# Nanobody variants against a halobacterial thioredoxin

The target is thiol reductase thioredoxin from Halobacteria.

Target sequence: MAVTIKDFYADWCGPCKSQEQILEELEAEYDGVEFERIDVDERQEIANEYQVRSLPTLIVENDEGIVDRFVGVTQADDLTDAFEKAQAGAEA

Starting nanobody, numbered sequentially along the chain: EVQLVESGGGLVQPGRSLTLSCAASGFTGIFFMMGWYRQAPGKQRELVAAIVQGSTEYADSVKGRFTISRDNAKNSIYLQMNSLRPEDTALYYCAARREINSPHYWGQGTQVTVSS

All structures and binding effects described here come from computer models and their evaluation, not from measurement.

## CDR3 and the surface around target Trp12

The first variant changes binder arginine 97 to serine and isoleucine 100 to tryptophan. Arg97 lies against target Trp12 and forms a salt bridge with Asp41, while Ile100 contacts target Arg53 and Ser54. Predicted binding deteriorates sharply versus the starting sequence, which remains the parent. No reliable bound arrangement emerges; the lost charge, the added bulk or both may be responsible.

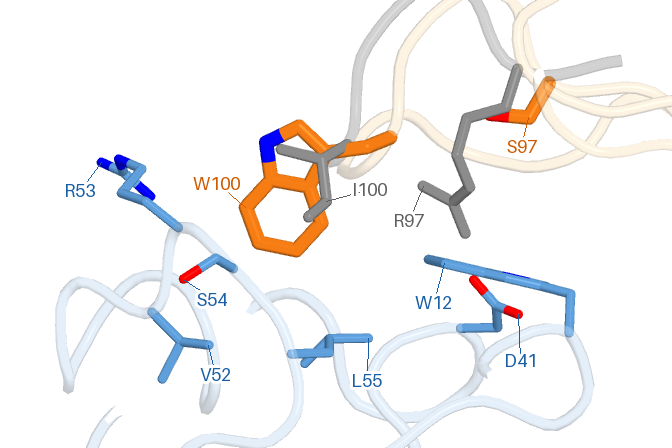
Isoleucine 100 to tryptophan and arginine 97 to serine, with old side chains gray, new ones orange, and target residues, including Trp12, Asp41 and Arg53, blue. Here and below, any dashes link polar atoms that lie close in one sampled model; the text goes by what most predictions agree on, which may be fewer bonds.

Binder histidine 104 to serine replaces a ring that only grazes target Trp12 and Asp41. With this mutation, modelled binding appears diminished. The variant cannot be placed with confidence, and such faint original contacts do not explain the loss.

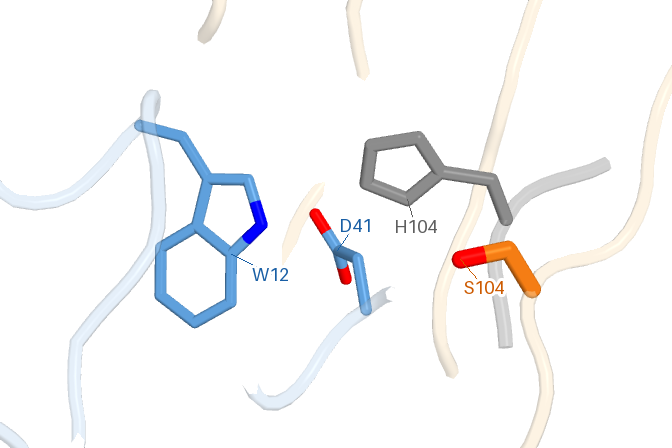
Histidine 104 to serine, with target Trp12 and Asp41.

In CDR2, glutamate 57 to asparagine alters a residue resting on target Gly14. In terms of predicted binding, this is neither a gain nor a loss, and the parent sequence is kept. Asn57 retains the contact and hydrogen-bonds to the backbone of target Asp11, while binder Asp60 gains a salt bridge with target Lys17. These polar interactions may only repay the cost of displacing water.

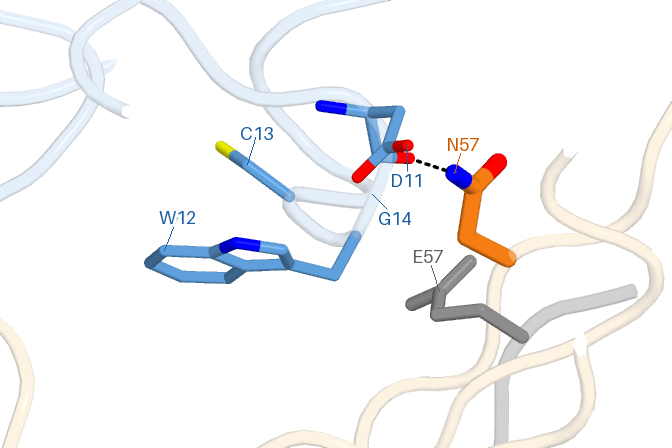
Glutamate 57 to asparagine, with target Asp11 through Gly14.

Binder asparagine 101 to glutamate is paired with proline 103 to arginine. Asn101 lightly brushes target Val52 and Arg53, as Pro103 does target Gln44. The variant's engagement is predicted to fade. Its geometry is uncertain, but new charges or the loss of proline's rigidity could disturb CDR3.

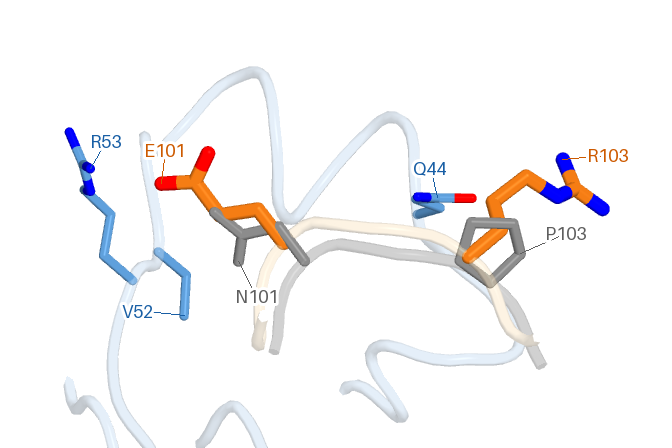
Asparagine 101 to glutamate and proline 103 to arginine, with target Gln44, Val52 and Arg53.

The next variant combines binder phenylalanine 32 to tyrosine, isoleucine 100 to serine and histidine 104 to arginine. The original residues meet the target at Trp12, at Arg53 and Ser54, and marginally at Trp12 and Asp41, respectively. Computed binding deteriorates versus the parent sequence. The new contacts are unresolved, and no single mutation can be blamed.

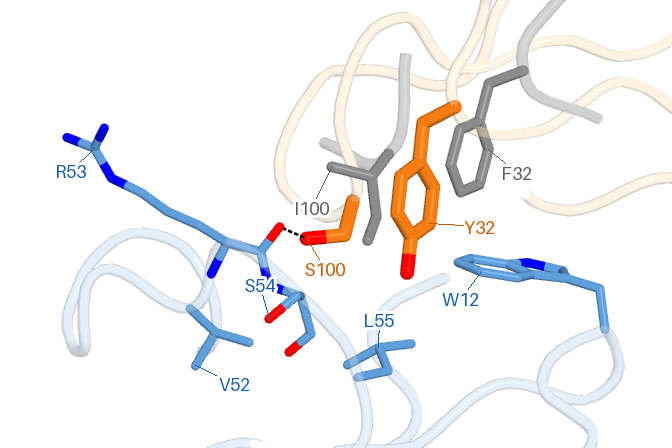
Isoleucine 100 to serine and phenylalanine 32 to tyrosine, with target Trp12 and Val52 through Leu55.

Binder isoleucine 100 to leucine moves a branch in the side chain touching target Arg53 and Ser54. In its presence, predicted binding appears reduced, and no dependable complex emerges. Because the two residues share size and hydrophobic character, shape probably matters here.

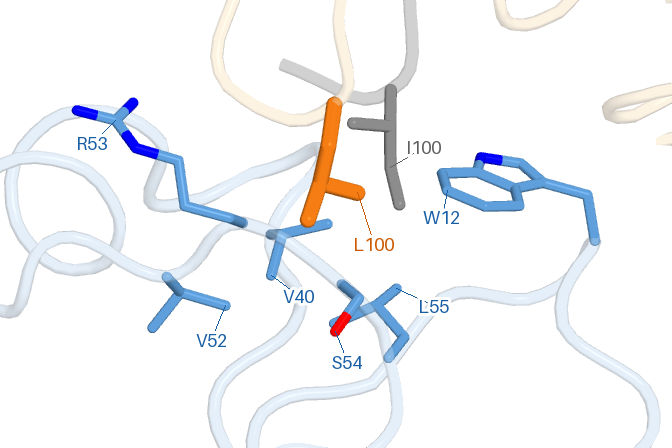
Isoleucine 100 to leucine, with target Trp12, Val40 and Val52 through Leu55.

## The target's Gln44 helix and Arg53 loop

Binder glutamate 57 to asparagine now accompanies asparagine 101 to leucine. Glu57 rests on target Gly14, and Asn101 scarcely reaches target Val52 and Arg53. In terms of predicted binding, the pair is an improvement and becomes the parent sequence. Asn57 again bonds to the target's Asp11 backbone. Leu101 settles against target Val40, Gln44, Ala47 and Asn48, and its backbone hydrogen-bonds to Gln44. Since Asn57 alone is neutral, the gain probably comes from leucine burying surface along this helix.

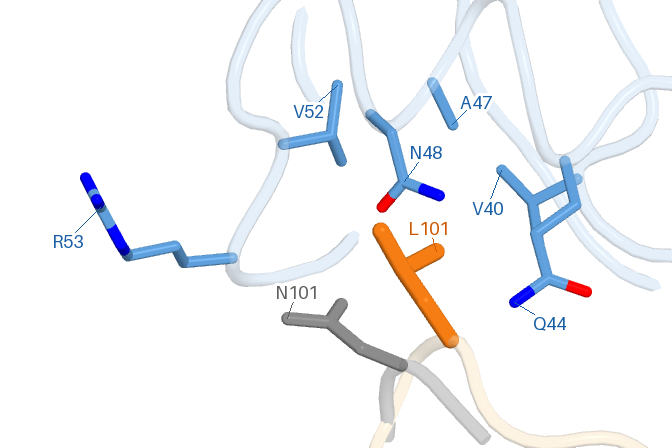
Asparagine 101 to leucine, with target Val40, Gln44, Ala47 and Asn48.

Binder asparagine 57 to serine, isoleucine 100 to serine and leucine 101 to histidine follow together. The outgoing residues contact the target at Asp11 and Gly14, at Arg53 through Leu55, and at Val40 and the Gln44 helix, respectively. Engagement is expected to fade markedly. The model cannot settle on a placement, possibly because two hydrophobic side chains are lost at once.

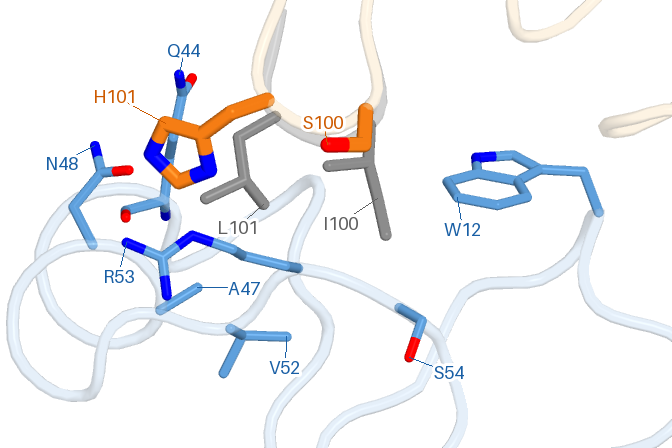
Leucine 101 to histidine and isoleucine 100 to serine, laid onto the parent's pose, with target Trp12, Gln44, Asn48 and Arg53.

Binder isoleucine 100 to leucine is next combined with histidine 104 to phenylalanine. Ile100 lies along target Arg53 through Leu55, and His104 skims target Trp12 and Asp41. Predicted binding deteriorates greatly versus the parent sequence. No trustworthy structure results, although the loss agrees with the earlier single mutations at both positions.

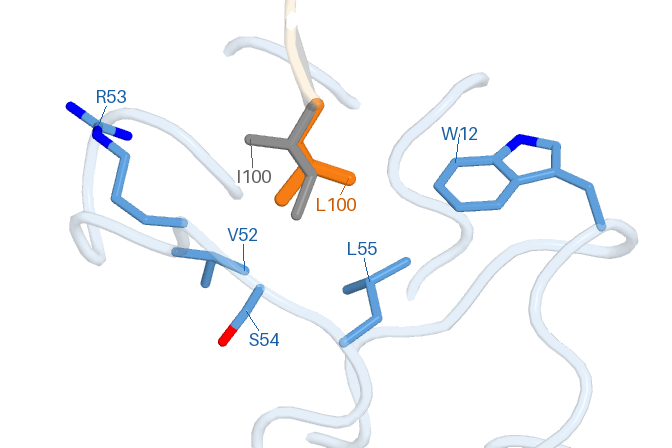
Isoleucine 100 to leucine, with target Trp12 and Val52 through Leu55.

Another variant changes binder phenylalanine 32 to valine, valine 52 to alanine and isoleucine 100 to phenylalanine. The first two residues touch target Trp12, and the third touches target Arg53 through Leu55. With these mutations, modelled binding appears enhanced, and all three are carried forward.

Phe100 spans target Trp12 and Val52 through Leu55. Binder Ala52 stays on Trp12, joined by binder Ala50, while Val32 has no persistent target contact. Binder Gln53 gains a hydrogen bond to the target's Leu55 backbone and Asn57 reaches target Cys13, though Leu101 loses its bond to target Gln44. The smaller side chains may let the new ring fit between tryptophan and loop, but the individual contributions cannot be separated.

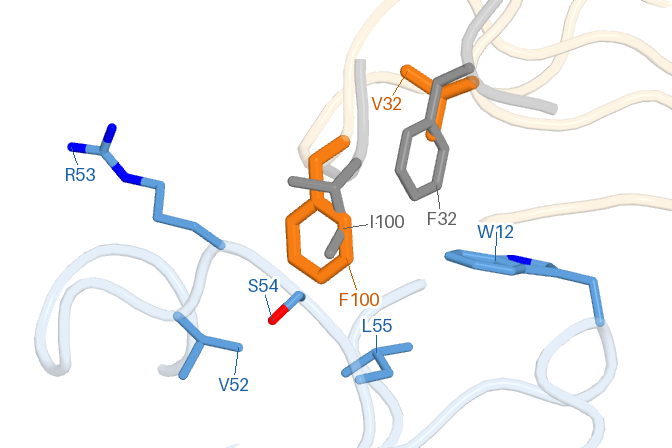
Isoleucine 100 to phenylalanine and phenylalanine 32 to valine, with target Trp12 and Val52 through Leu55.

## Target Asp41 and neighbouring CDR3 contacts

Binder arginine 97 to lysine exchanges the cation that lies on target Trp12 and pairs with Asp41. For predicted binding, this is a step forward, and the variant becomes the parent sequence. Lys97 preserves both interactions, while binder Phe100 now reaches target Val40 and His104 rests against target Asp41. The slimmer charged group may let neighbouring residues approach more closely.

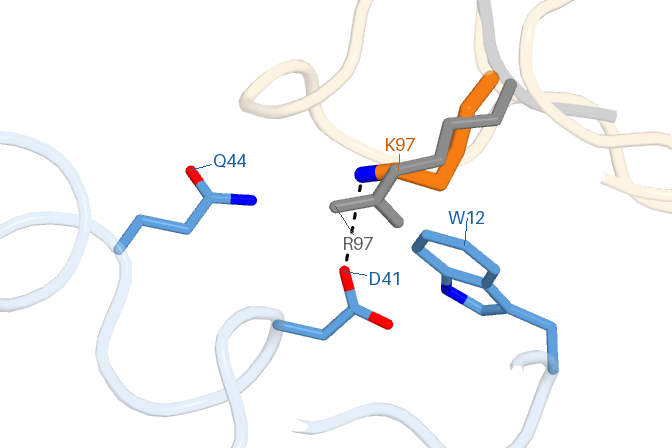
Arginine 97 to lysine, with target Trp12, Asp41 and Gln44.

Binder serine 55 to arginine is paired with phenylalanine 100 to arginine. Ser55 just reaches target Pro15, whereas Phe100 covers target Trp12, Val40 and Val52 through Leu55. The variant's computed engagement falls steeply, leaving its placement unclear. A positive charge may be poorly suited to a partly hydrophobic site beside target Arg53, although binder Arg55 could also contribute.

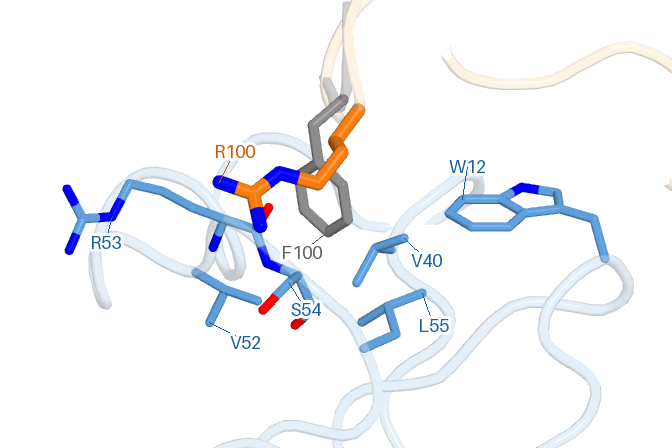
Phenylalanine 100 to arginine, laid onto the parent's pose, with target Trp12, Val40 and Val52 through Leu55.

Binder phenylalanine 100 to asparagine replaces the same ring, together with serine 102 to histidine, at a position whose backbone hydrogen-bonds to target Gln44. Predicted binding deteriorates versus the parent sequence. Asn100 touches target Trp12 and bonds to the Arg53 backbone, but His102 only grazes target Gln44. Binder Leu101 gains contact with target Val40, and binder Gln53 leaves target Trp12. The new hydrogen bond probably cannot offset the lost packing and the lost bond to Gln44.

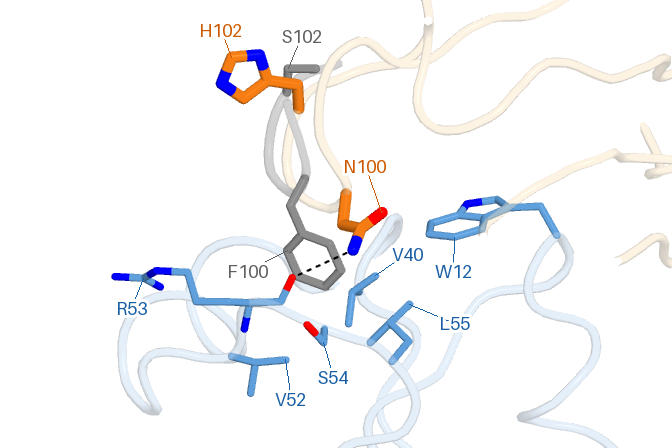
Phenylalanine 100 to asparagine and serine 102 to histidine, with target Trp12, Val40 and Val52 through Leu55.

Binder lysine 97 to asparagine places a short, neutral residue at the position contacting target Trp12 and Asp41. In its presence, modelled binding appears diminished. Asn97 hardly reaches Asp41, and binder His104 no longer rests there. Binder Leu101 also takes over from Phe100 at target Val40. Position 97 therefore seems to need reach and positive charge.

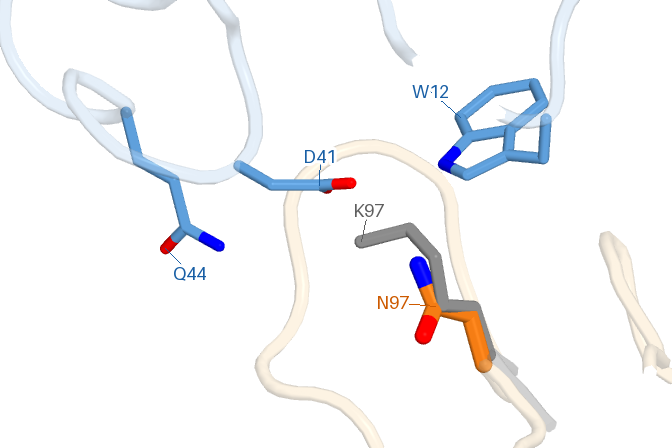
Lysine 97 to asparagine, with target Trp12, Asp41 and Gln44.

## Target Asp11 to Lys17 and the surrounding loops

Binder asparagine 57 to phenylalanine is combined with leucine 101 to glycine. In the parent sequence, Asn57 hydrogen-bonds to target Lys17 and the Asp11 backbone and touches Cys13 and Gly14; Leu101 meets target Ala47 and Asn48. In terms of predicted binding, this is a large step backward. Phe57 contacts target Trp12 instead, and the Gly101 backbone bonds to target Asn48. Binder Gln53 gains target Ser54, but binder Tyr37 and Ala50 lose target Asp11 and Trp12, respectively. These scattered changes suggest that the pair shifts the interface.

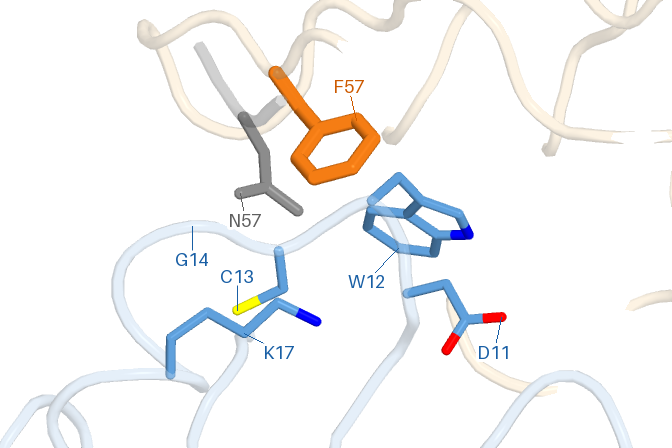
Asparagine 57 to phenylalanine, with target Asp11 through Gly14 and Lys17.

Binder asparagine 57 to aspartate puts a similarly sized acid among the same contacts. The variant's engagement is predicted to weaken. Asp57 retains only target Gly14, and binder Asp60 loses its salt bridge with target Lys17. Aspartate lacks the amide's hydrogen-bond donor, which may matter more in this parent than in the starting sequence, where glutamate and asparagine fare alike.

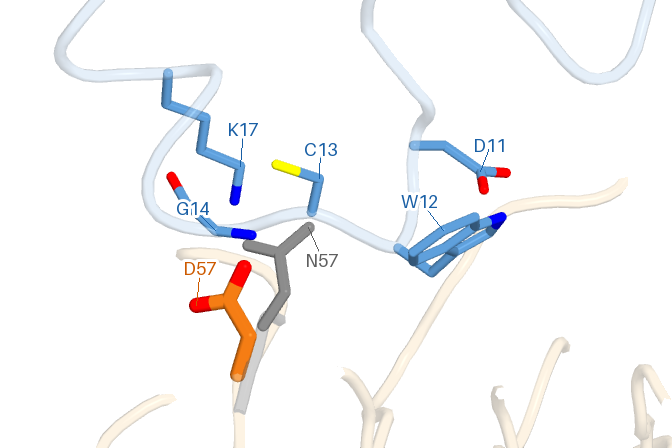
Asparagine 57 to aspartate, with target Asp11 through Gly14 and Lys17.

Binder methionine 33 to tyrosine, glutamine 53 to tyrosine and phenylalanine 100 to tryptophan all alter residues touching target Trp12. Gln53 also engages target Leu55, and Phe100 target Val40 and the Arg53 loop. Computed binding deteriorates severely versus the parent sequence. No convincing complex is obtained, perhaps because the larger side chains together crowd Trp12.

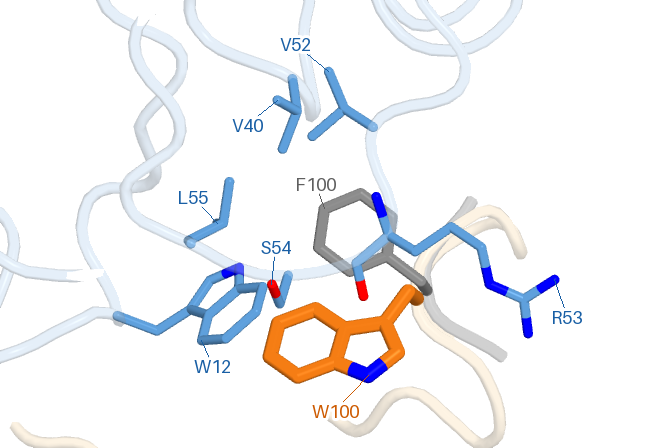
Phenylalanine 100 to tryptophan, with target Trp12, Val40 and Val52 through Leu55.

Binder histidine 104 to proline changes a residue resting on target Asp41. With proline present, predicted binding appears diminished. Pro104 makes no lasting target contact, binder Phe100 loses target Val40, and binder Ser102 loses its bond to target Gln44. Proline's constrained backbone may reshape CDR3.

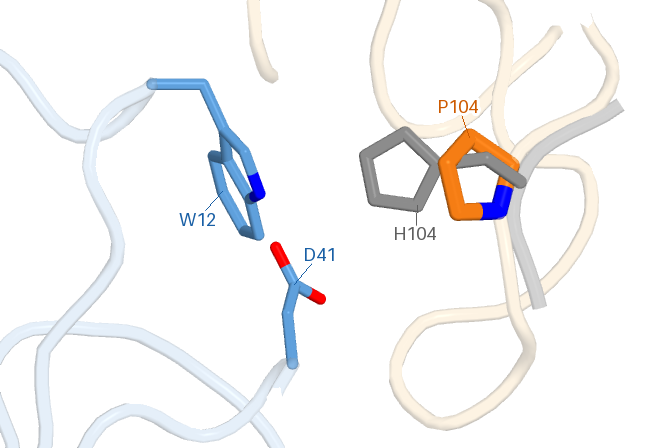
Histidine 104 to proline, with target Trp12 and Asp41.

Binder glutamine 53 to alanine, asparagine 57 to lysine and histidine 104 to isoleucine are made together. The parent residues meet the target at Trp12 and Leu55, at Asp11, Cys13, Gly14 and Lys17, and at Asp41, respectively. For predicted binding, the combination is a step backward. Ala53 makes no stable target contact, while Ile104 retains target Asp41. Lys57 keeps the backbone bond and touches target Asp11, Trp12 and Gly14, but neither it nor binder Tyr58 now bonds to target Lys17. The losses at Leu55 and Lys17 plausibly both contribute.

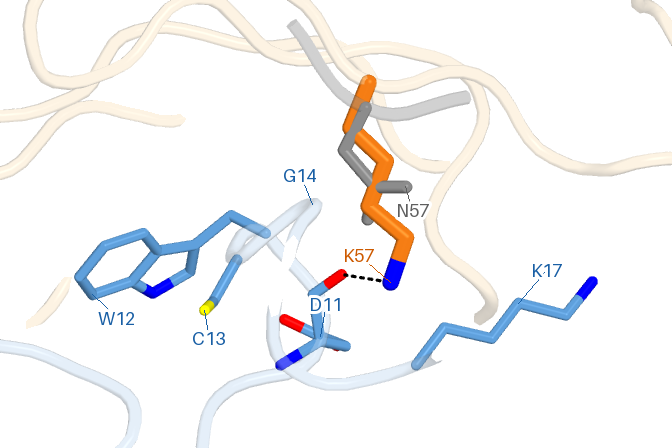
Asparagine 57 to lysine, with target Asp11 through Gly14 and Lys17.

## The whole interface

The best-ranked variant carries phenylalanine 32 to valine, valine 52 to alanine, glutamate 57 to asparagine, arginine 97 to lysine, isoleucine 100 to phenylalanine and asparagine 101 to leucine. Its predicted binding is far better than that of the starting nanobody, although confidence in the modelled interface is moderate.

Its sequence is: EVQLVESGGGLVQPGRSLTLSCAASGFTGIFVMMGWYRQAPGKQRELVAAIAQGSTNYADSVKGRFTISRDNAKNSIYLQMNSLRPEDTALYYCAAKREFLSPHYWGQGTQVTVSS

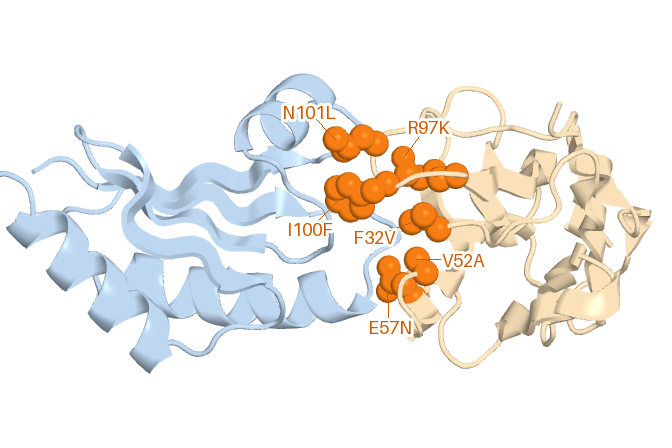
The final complex, with the target pale blue, the binder pale orange and side chains that differ from the start as orange spheres.

The predictions favor a binder that surrounds target Trp12, here with Met33, Leu47, Ala50, Ala52, Gln53, Lys97 and Phe100. In CDR3, they favor a long cation at 97 to pair with target Asp41, with lysine ahead of arginine. They also favor leucine at 101 against the target helix and histidine at 104 beside target Asp41. Phenylalanine at 100, in combination with small residues at binder positions 32 and 52, links the tryptophan to the target's Arg53 loop.

Around this core, the preferred contacts are polar. Binder Tyr37 and a neutral amide at 57 bond to target Asp11, and binder Asn57, Tyr58 and Asp60 engage target Lys17. Binder Gln53 and Ser102 bond to target Leu55 and Gln44, respectively.

Single mutations argue against a short, neutral residue at binder position 97, leucine at 100, aspartate at 57, and serine or proline at 104. Polar, charged or oversized residues at 100, and glycine, histidine or glutamate at 101, are also disfavored in the predictions, though that evidence comes only from combined mutations.